# Side-chain swaps in a minibinder against a Hirschia MarR regulator

An arginine in a loop, the first of three in a row, was the most distinctive residue of this site, approached from three parts of the starting binder. The target was a MarR-family transcriptional regulator from Hirschia, and the binder had 70 residues. All structures and outcomes here came from prediction, and real binding may differ.

Target sequence: MSIHSLRVIRPVNQSMSRPVSRGASNSAEESRLYLRESDLDQGASLIRQSARKIRHMVGSVAQEAGLLEAELDTLIELVEMEGCDISELRAHLFAPKQSLARNLNALEKSGYIERVPCPKDGRRRLLNLTESGKEVISKAANGWRDVLLEAYRASGPEVVANAKKLLQHVAKSSPEKDEDS

Starting binder: SIEDFDFDDDDGWVGDFARDYLSESDLSDAEIDRLYLEFREAYEEALSDYTDSDEIIDEAFELLEYLVRQ

Backbone model:
Amino acid sequence: MSIHSLRVIRPVNQSMSRPVSRGASNSAEESRLYLRESDLDQGASLIRQSARKIRHMVGSVAQEAGLLEAELDTLIELVEMEGCDISELRAHLFAPKQSLARNLNALEKSGYIERVPCPKDGRRRLLNLTESGKEVISKAANGWRDVLLEAYRASGPEVVANAKKLLQHVAKSSPEKDEDS
Amino acid sequence: SIEDFDFDDDDGWVGDFARDYLSESDLSDAEIDRLYLEFREAYEEALSDYTDSDEIIDEAFELLEYLVRQ
């Protein structure tokens, strides 16, 4: 399909509400998925609101644990990354090195994480949760489980499965990257 | 301690991130060790003027970037 065909797709007298087809990039079914910029903006806003709601529901856990919210966020993310090294955690979080260093230092001083030597490279450290760290995470998990349980019951299993697929696509999308060199 | 330097010694989170930063380069293990020692000596001299705070972390990373860019 040529650039000239794209201009023909926007004929004179077309409604101002004609959707933007940008969300259909990579699709062989061009123009069948009509997405307006406002739909994309609304999607981003809903994701931000949902994350803020979950953070609010666990907010007292940070205060009780003697942590800033960013420090608690880092601790929670380590649940799926236990036994990782710092490079792996940094890449997963998209975090600046300085910010992550501060958060991990605070978590270690608070007794929620520990560093152990990597068996294959004694200069590297692996990150583990302590029992106290796991207890803090358990309290935070109660908070987000309350929110999600209510939402899942209201949505039903098919909606939940489709939303999970959508969110996995958002979370797993990567910047363009050449690893062949 | 400084007088008992060991490449496997625990230099805290600053040390861990410095090693991570150096390992991403096209440097040999020997050159990484040399740069890490140079970083540590300069960092510990700066540390004598500060407490172990966020400001020390910021300065350590600025120093590390300077050393790698040479």

That arginine, R123, shared a strongly basic surface with target R90, K97, R102, R115, R124 and R125. Amid these charges lay a hydrophobic patch formed by I86, L100, A101 and L104. The binder's first helix laid W13 and F17 against the patch, while its third helix faced K97, Q98 and R102.

Each step changed the parent, meaning the best design so far. Residues numbered up to 70 below are the binder's, and higher numbers are the target's.

## Step 1: F17W, R19E and D29W

Against the parent, this variant was predicted to bind more weakly. It could not be placed reliably on the target. F17 had sat among target I86, K97, L100, A101 and L104, where tryptophan may have been too bulky. R19 had lain against R123, and D29 had no consistent partner. The swaps were discarded.

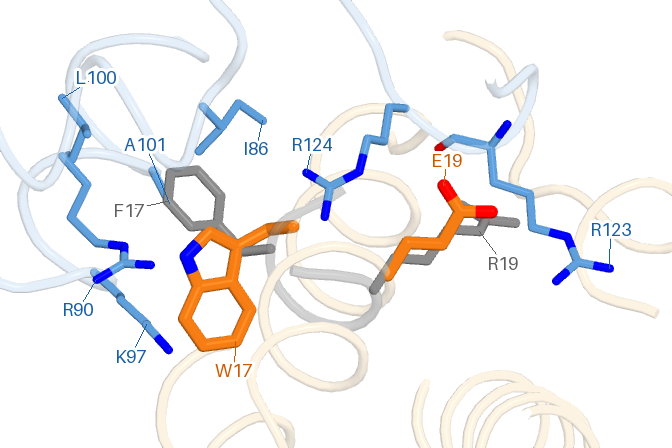
F17W and R19E laid onto the parent's pose near target I86, L100 and R123, with old side chains gray, new ones orange and target residues blue. Here and below, any dashes link polar atoms that lie close in one sampled model; only those that persist from model to model count as bonds in the text.

## Step 2: D9R and S23E

These swaps stabilized the modelled complex and were carried forward. Loop residue 9 lost its faint contact with target R125, and E23 only grazed R123 and R124, where serine had hydrogen-bonded to R124. An acid plausibly suited those arginines, but the direct contacts did not explain the gain. Elsewhere, new hydrogen bonds reached target N105 and R115.

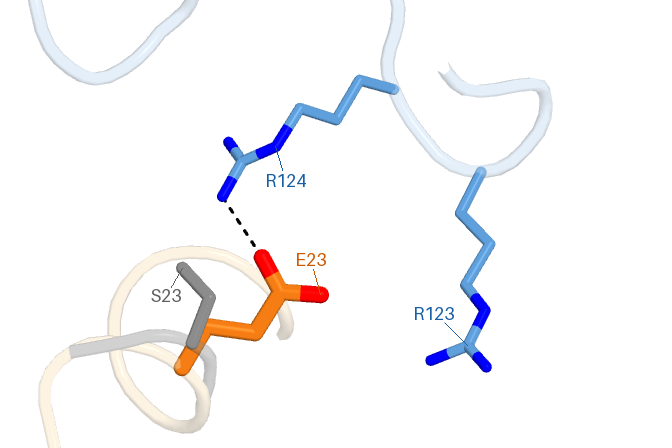
S23E beside target R123 and R124.

## Step 3: W13L, R19L and L63I

This set was expected to strengthen the complex, and it became the parent. L13 still rested on target L104, N105, E108 and R115, but gave up tryptophan's hydrogen bonds and its reach to I86, I113 and L127. L19 lay against R123, replacing a positive charge that had probably repelled it. I63 stayed off the interface, while binder D10 gained a salt bridge to R115. No single swap could be credited.

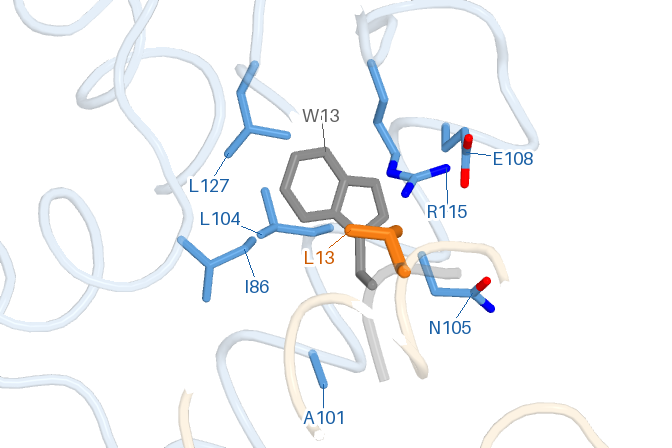
W13L among target I86, L104, N105, E108 and R115.

## Step 4: D8E, D16W and D33Y

The variant showed a large loss in predicted affinity. No dependable binding mode emerged. In the parent, D8 had touched target G122, while D16 and D33 had formed salt bridges with R115 and R123. Replacing those paired acids with aromatic rings was a likely cause, and the parent was kept.

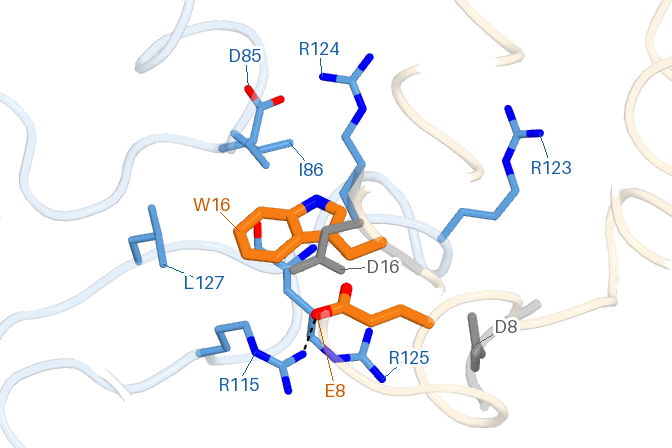
D16W and D8E near target I86, R115, R123 and R125.

## Step 5: L13F, D20E and S53E

Compared with the parent, predicted binding was far weaker. Yet F13 extended to target I86, I113 and L127, E20 added a salt bridge to K97, and E53 hydrogen-bonded to N105. Binder D10, however, lost R115 and R125. The larger ring may have disturbed the neighbouring loop, and the set was dropped.

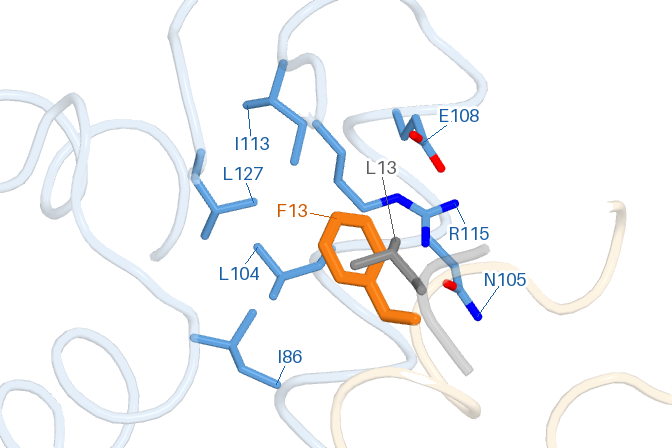
L13F against target I86, L104, I113, R115 and L127.

## Step 6: D8Q, L13F and L19K

These swaps greatly destabilized the computed complex and were not kept. F13 again spread to target I113 and L127, and binder D10 again came off R125. Q8 only brushed R125, whereas aspartate had rested on G122. K19 scarcely reached R123 and put a positive charge back beside it, so the loss had several possible sources.

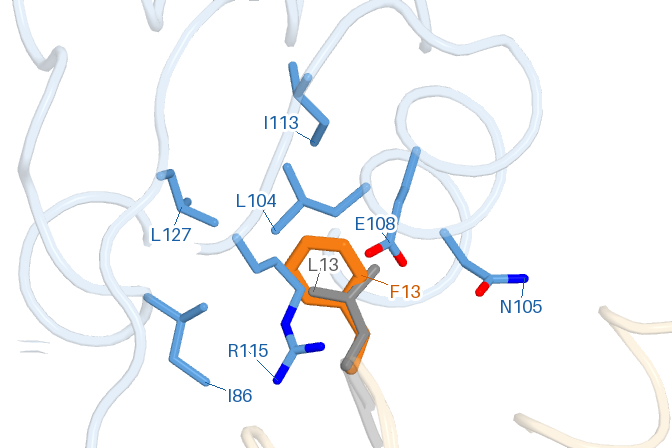
L13F near target L104, N105, E108, I113 and L127.

## Step 7: F7H, D20N and E24F

This combination was expected to weaken the complex severely. Its position on the target was uncertain. F7 had lain against target R123, D20 had paired with R90, and E24 with both R90 and K97. Neutralizing both acids probably left that basic cluster poorly compensated. The parent stood.

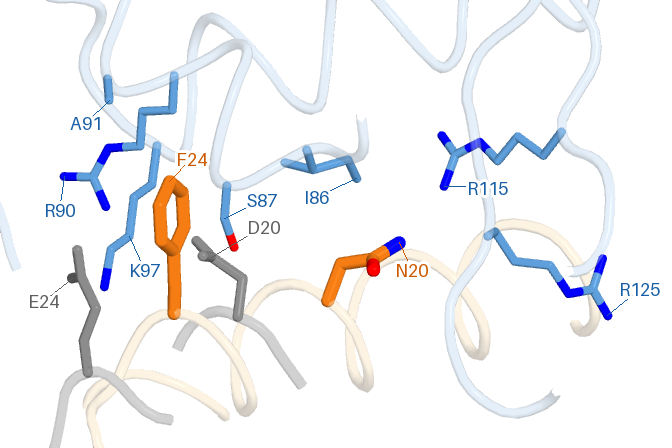
D20N and E24F near target S87, R90 and K97.

## Step 8: D33E, D58N and F61L

Predicted affinity fell with this variant, which was set aside. E33 preserved the salt bridge to target R123, but neutral N58 lost the one to R102. L61 touched only Q98, where phenylalanine had also covered K97 and A101. The third helix therefore seemed to benefit from its charge, its ring or both.

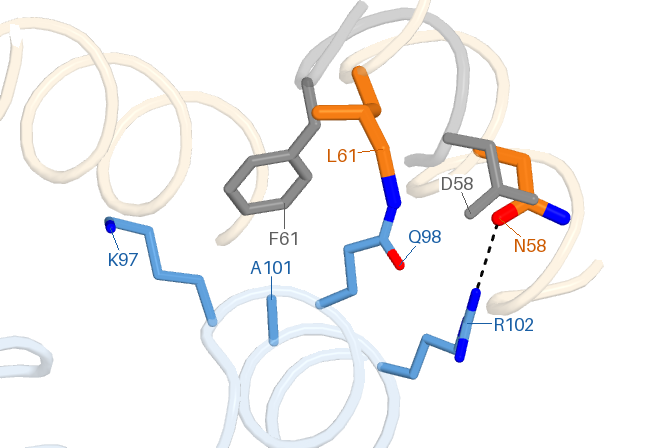
F61L and D58N facing target K97, Q98, A101 and R102.

## Step 9: D20S and A46Q

Relative to the parent, this pair was predicted to bind far more weakly. S20 hydrogen-bonded to target S87 and R90, but gave up aspartate's salt bridge to R90. Position 46, in the second helix, made no lasting target contact before or after. Either the lost charge or an indirect effect of glutamine could have been responsible, and neither swap was retained.

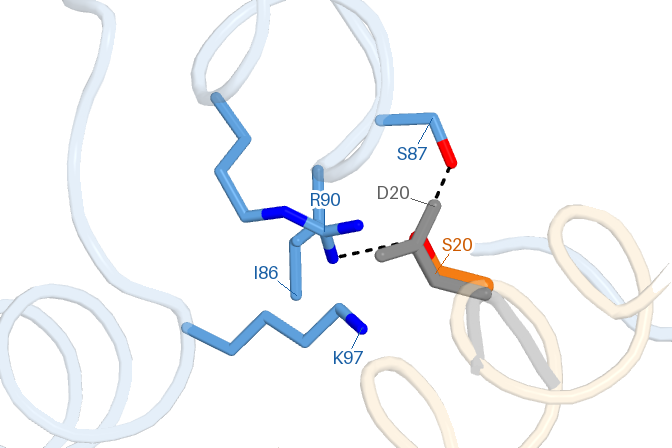
D20S beside target I86, S87, R90 and K97.

## Step 10: F7K, F17N and D54E

These swaps sharply destabilized the modelled complex and were rejected. The binder had no trustworthy placement. N17 put a small polar group where phenylalanine had covered the hydrophobic patch, and K7 put a positive charge where a ring had met target R123. Both looked more disruptive than lengthening D54, the acid paired with R102.

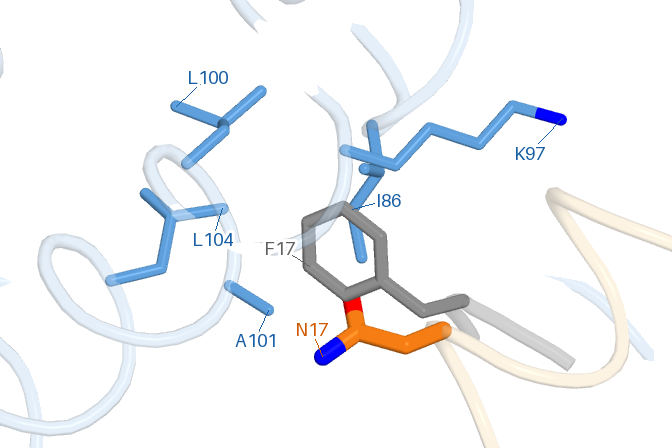
F17N at target I86, K97, L100, A101 and L104.

## Step 11: D10E, E24D and S53A

This set was expected to weaken binding, so the parent remained. E10 lost aspartate's contacts with target R115 and R125. The shorter D24 kept K97 but no longer paired with R90, and position 53 stayed marginal, near N105. Every charge was conserved, which suggested that the length of the acids mattered too.

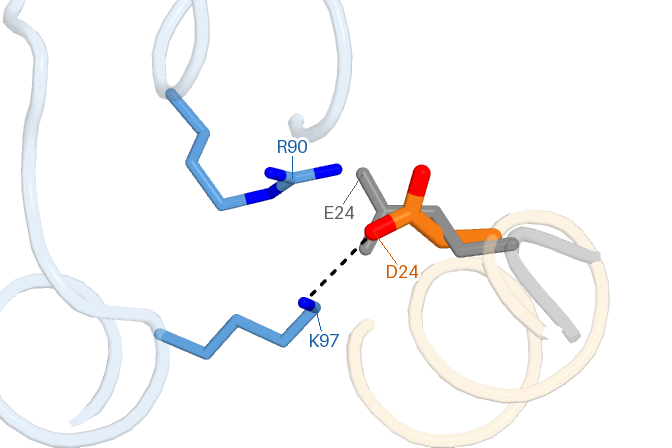
E24D beside target R90 and K97.

## Step 12: L13D, E24W and I32W

The variant suffered a large drop in predicted affinity and was discarded. No reliable pose was found. D13 brought a charge to a spot bordered by hydrophobic L104 and acidic E108 on the target, while W24 removed the partner of R90 and K97. W32 added bulk where isoleucine had only skimmed R123.

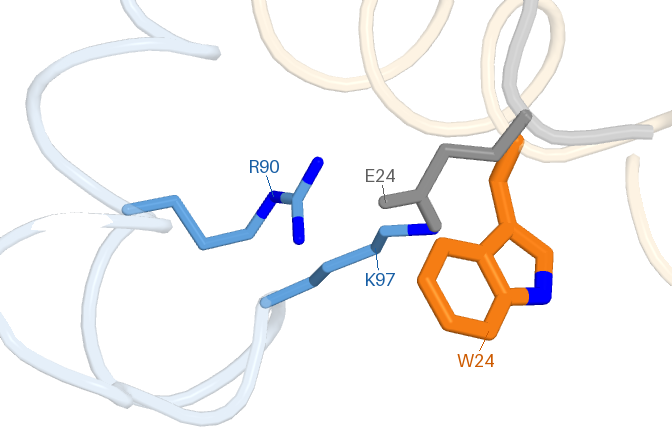
E24W laid onto the parent's pose near target R90 and K97.

## Step 13: F7L and G12N

Against the parent, computed binding was far weaker. L7 lost the contact that phenylalanine had made with target R123. N12 kept the backbone hydrogen bond to R115, but binder D10 let go of R115 and R125. Losing either the ring or glycine's flexibility may have reshaped the loop, and the pair was dropped.

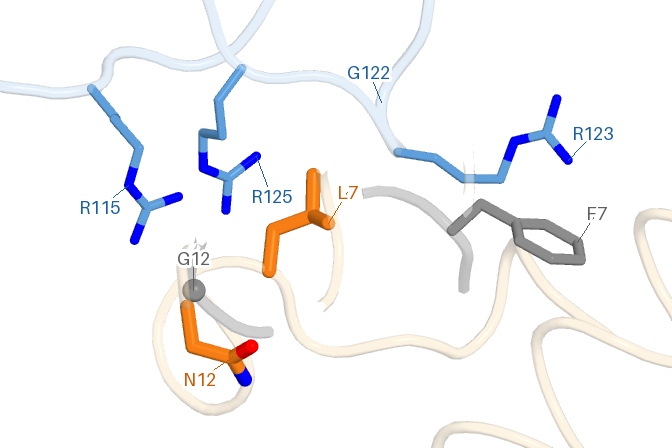
F7L and G12N near target R115, R123 and R125, with the old binder laid onto the new pose.

## Step 14: V14M, D20S and Y21E

These swaps stabilized the predicted complex and gave a new parent. E21 formed salt bridges with target R90 and K97, where tyrosine had only grazed K97, although binder E24 lost its own bridge to K97. S20 hydrogen-bonded to S87 and R90, and M14 came lightly against A101. D20S had fared badly in step 9, so E21 may have replaced the missing charge here, though the accompanying swaps differed in other ways too.

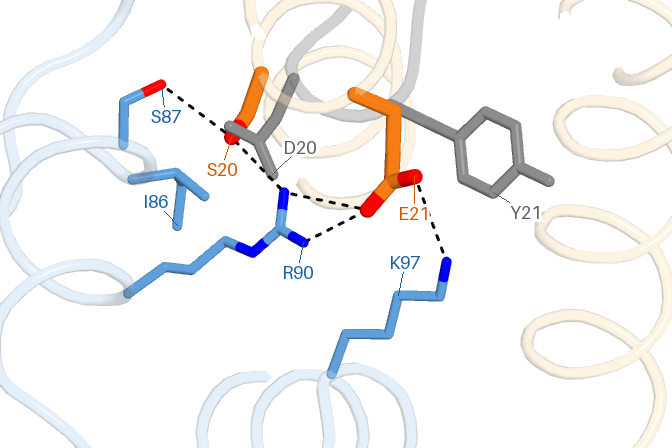
D20S and Y21E facing target I86, S87, R90 and K97.

## Step 15: D8L, L13D and S53H

This trio was expected to weaken the complex greatly and was not adopted. The binder's placement became uncertain. In the parent, D8 had touched target G122 and S53 had hydrogen-bonded to K109. As in step 12, aspartate at 13 probably made a poor substitute for leucine against L104.

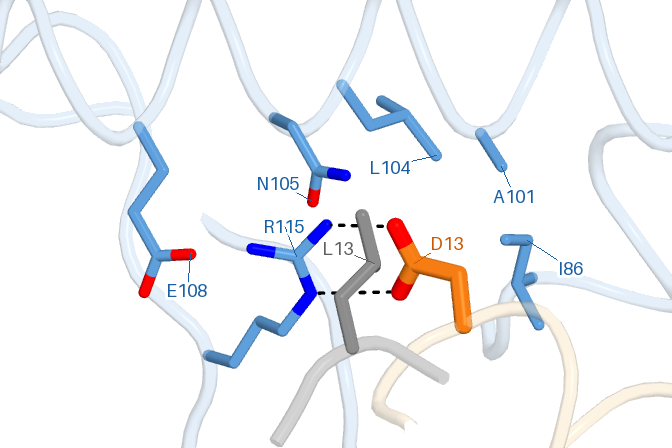
L13D near target L104, N105, E108 and R115.

## Step 16: F17N, L19F and E21Q

Predicted affinity dropped steeply for this variant. It yielded no credible pose. N17 again withdrew the ring from the hydrophobic patch, and Q21 removed the charge that had paired with target R90 and K97. F19 enlarged a side chain lying against R123 and R124. The parent was retained.

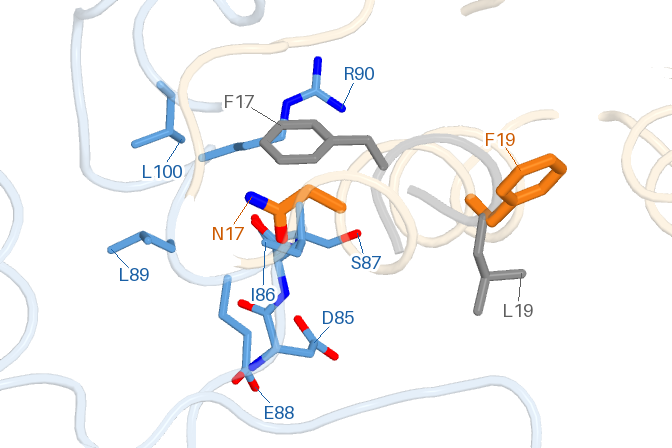
F17N and L19F laid onto the parent's pose near target I86, R90 and L100.

## Step 17: L13F, S20D and E21Y

Compared with the parent, this variant was predicted to be far weaker, and it was dropped. D20 paired with target R90 and K97, but Y21 gave up glutamate's salt bridges to them. F13 again reached I113 and L127, while binder D10 lost R125, as it had in every L13F variant. That recurrence implicated the ring, although it was never tested alone.

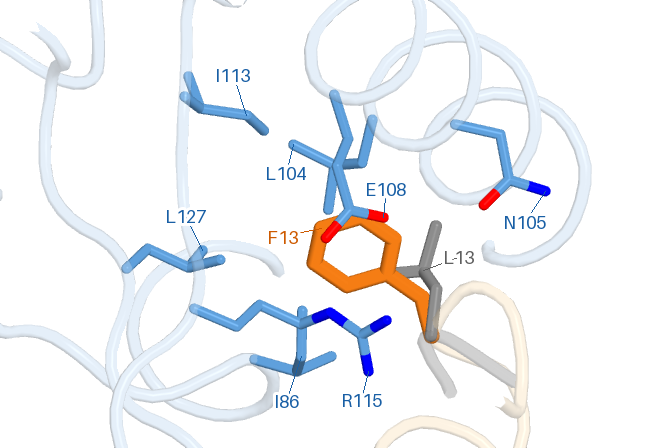
L13F among target I86, L104, I113, R115 and L127.

## What the predictions favored

The best design came from step 14 and was predicted to bind far better than the start, with a confidently modelled interface. It carried D9R, W13L, V14M, R19L, D20S, Y21E, S23E and L63I.

Final binder: SIEDFDFDRDDGLMGDFALSELEESDLSDAEIDRLYLEFREAYEEALSDYTDSDEIIDEAFEILEYLVRQ

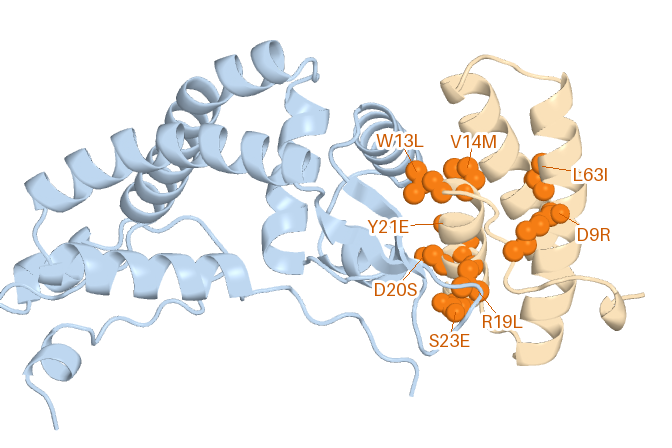
The final complex, with the target pale blue, the binder pale orange and side chains that differ from the start shown as orange spheres.

The predictions favored a hydrophobic core ringed by acids, although swaps always came in groups and individual preferences remained inferences. At the core, binder F17 covered target I86, L100, A101 and L104, with L13 beside it on L104 and N105. Variants with tryptophan or asparagine at 17, or phenylalanine or aspartate at 13, all fared worse.

Around the core, the target's basic residues favored acids of suitable length: D10 and D16 for R115, E21 and E24 for R90, E21 also for K97, E23 for R124, D33 for R123, and D54 and D58 for R102. Serine served at 20 when glutamate occupied 21. Nonpolar side chains completed the interface, with F7 and L19 against R123, I57 on A101, and F61 across K97, Q98 and A101.

The predictions argued against positive charges facing R123, removing paired acids without replacement, and disturbing the loop around binder D10 and G12. They also gave no reason to add bulk at 13 merely to touch more of the target.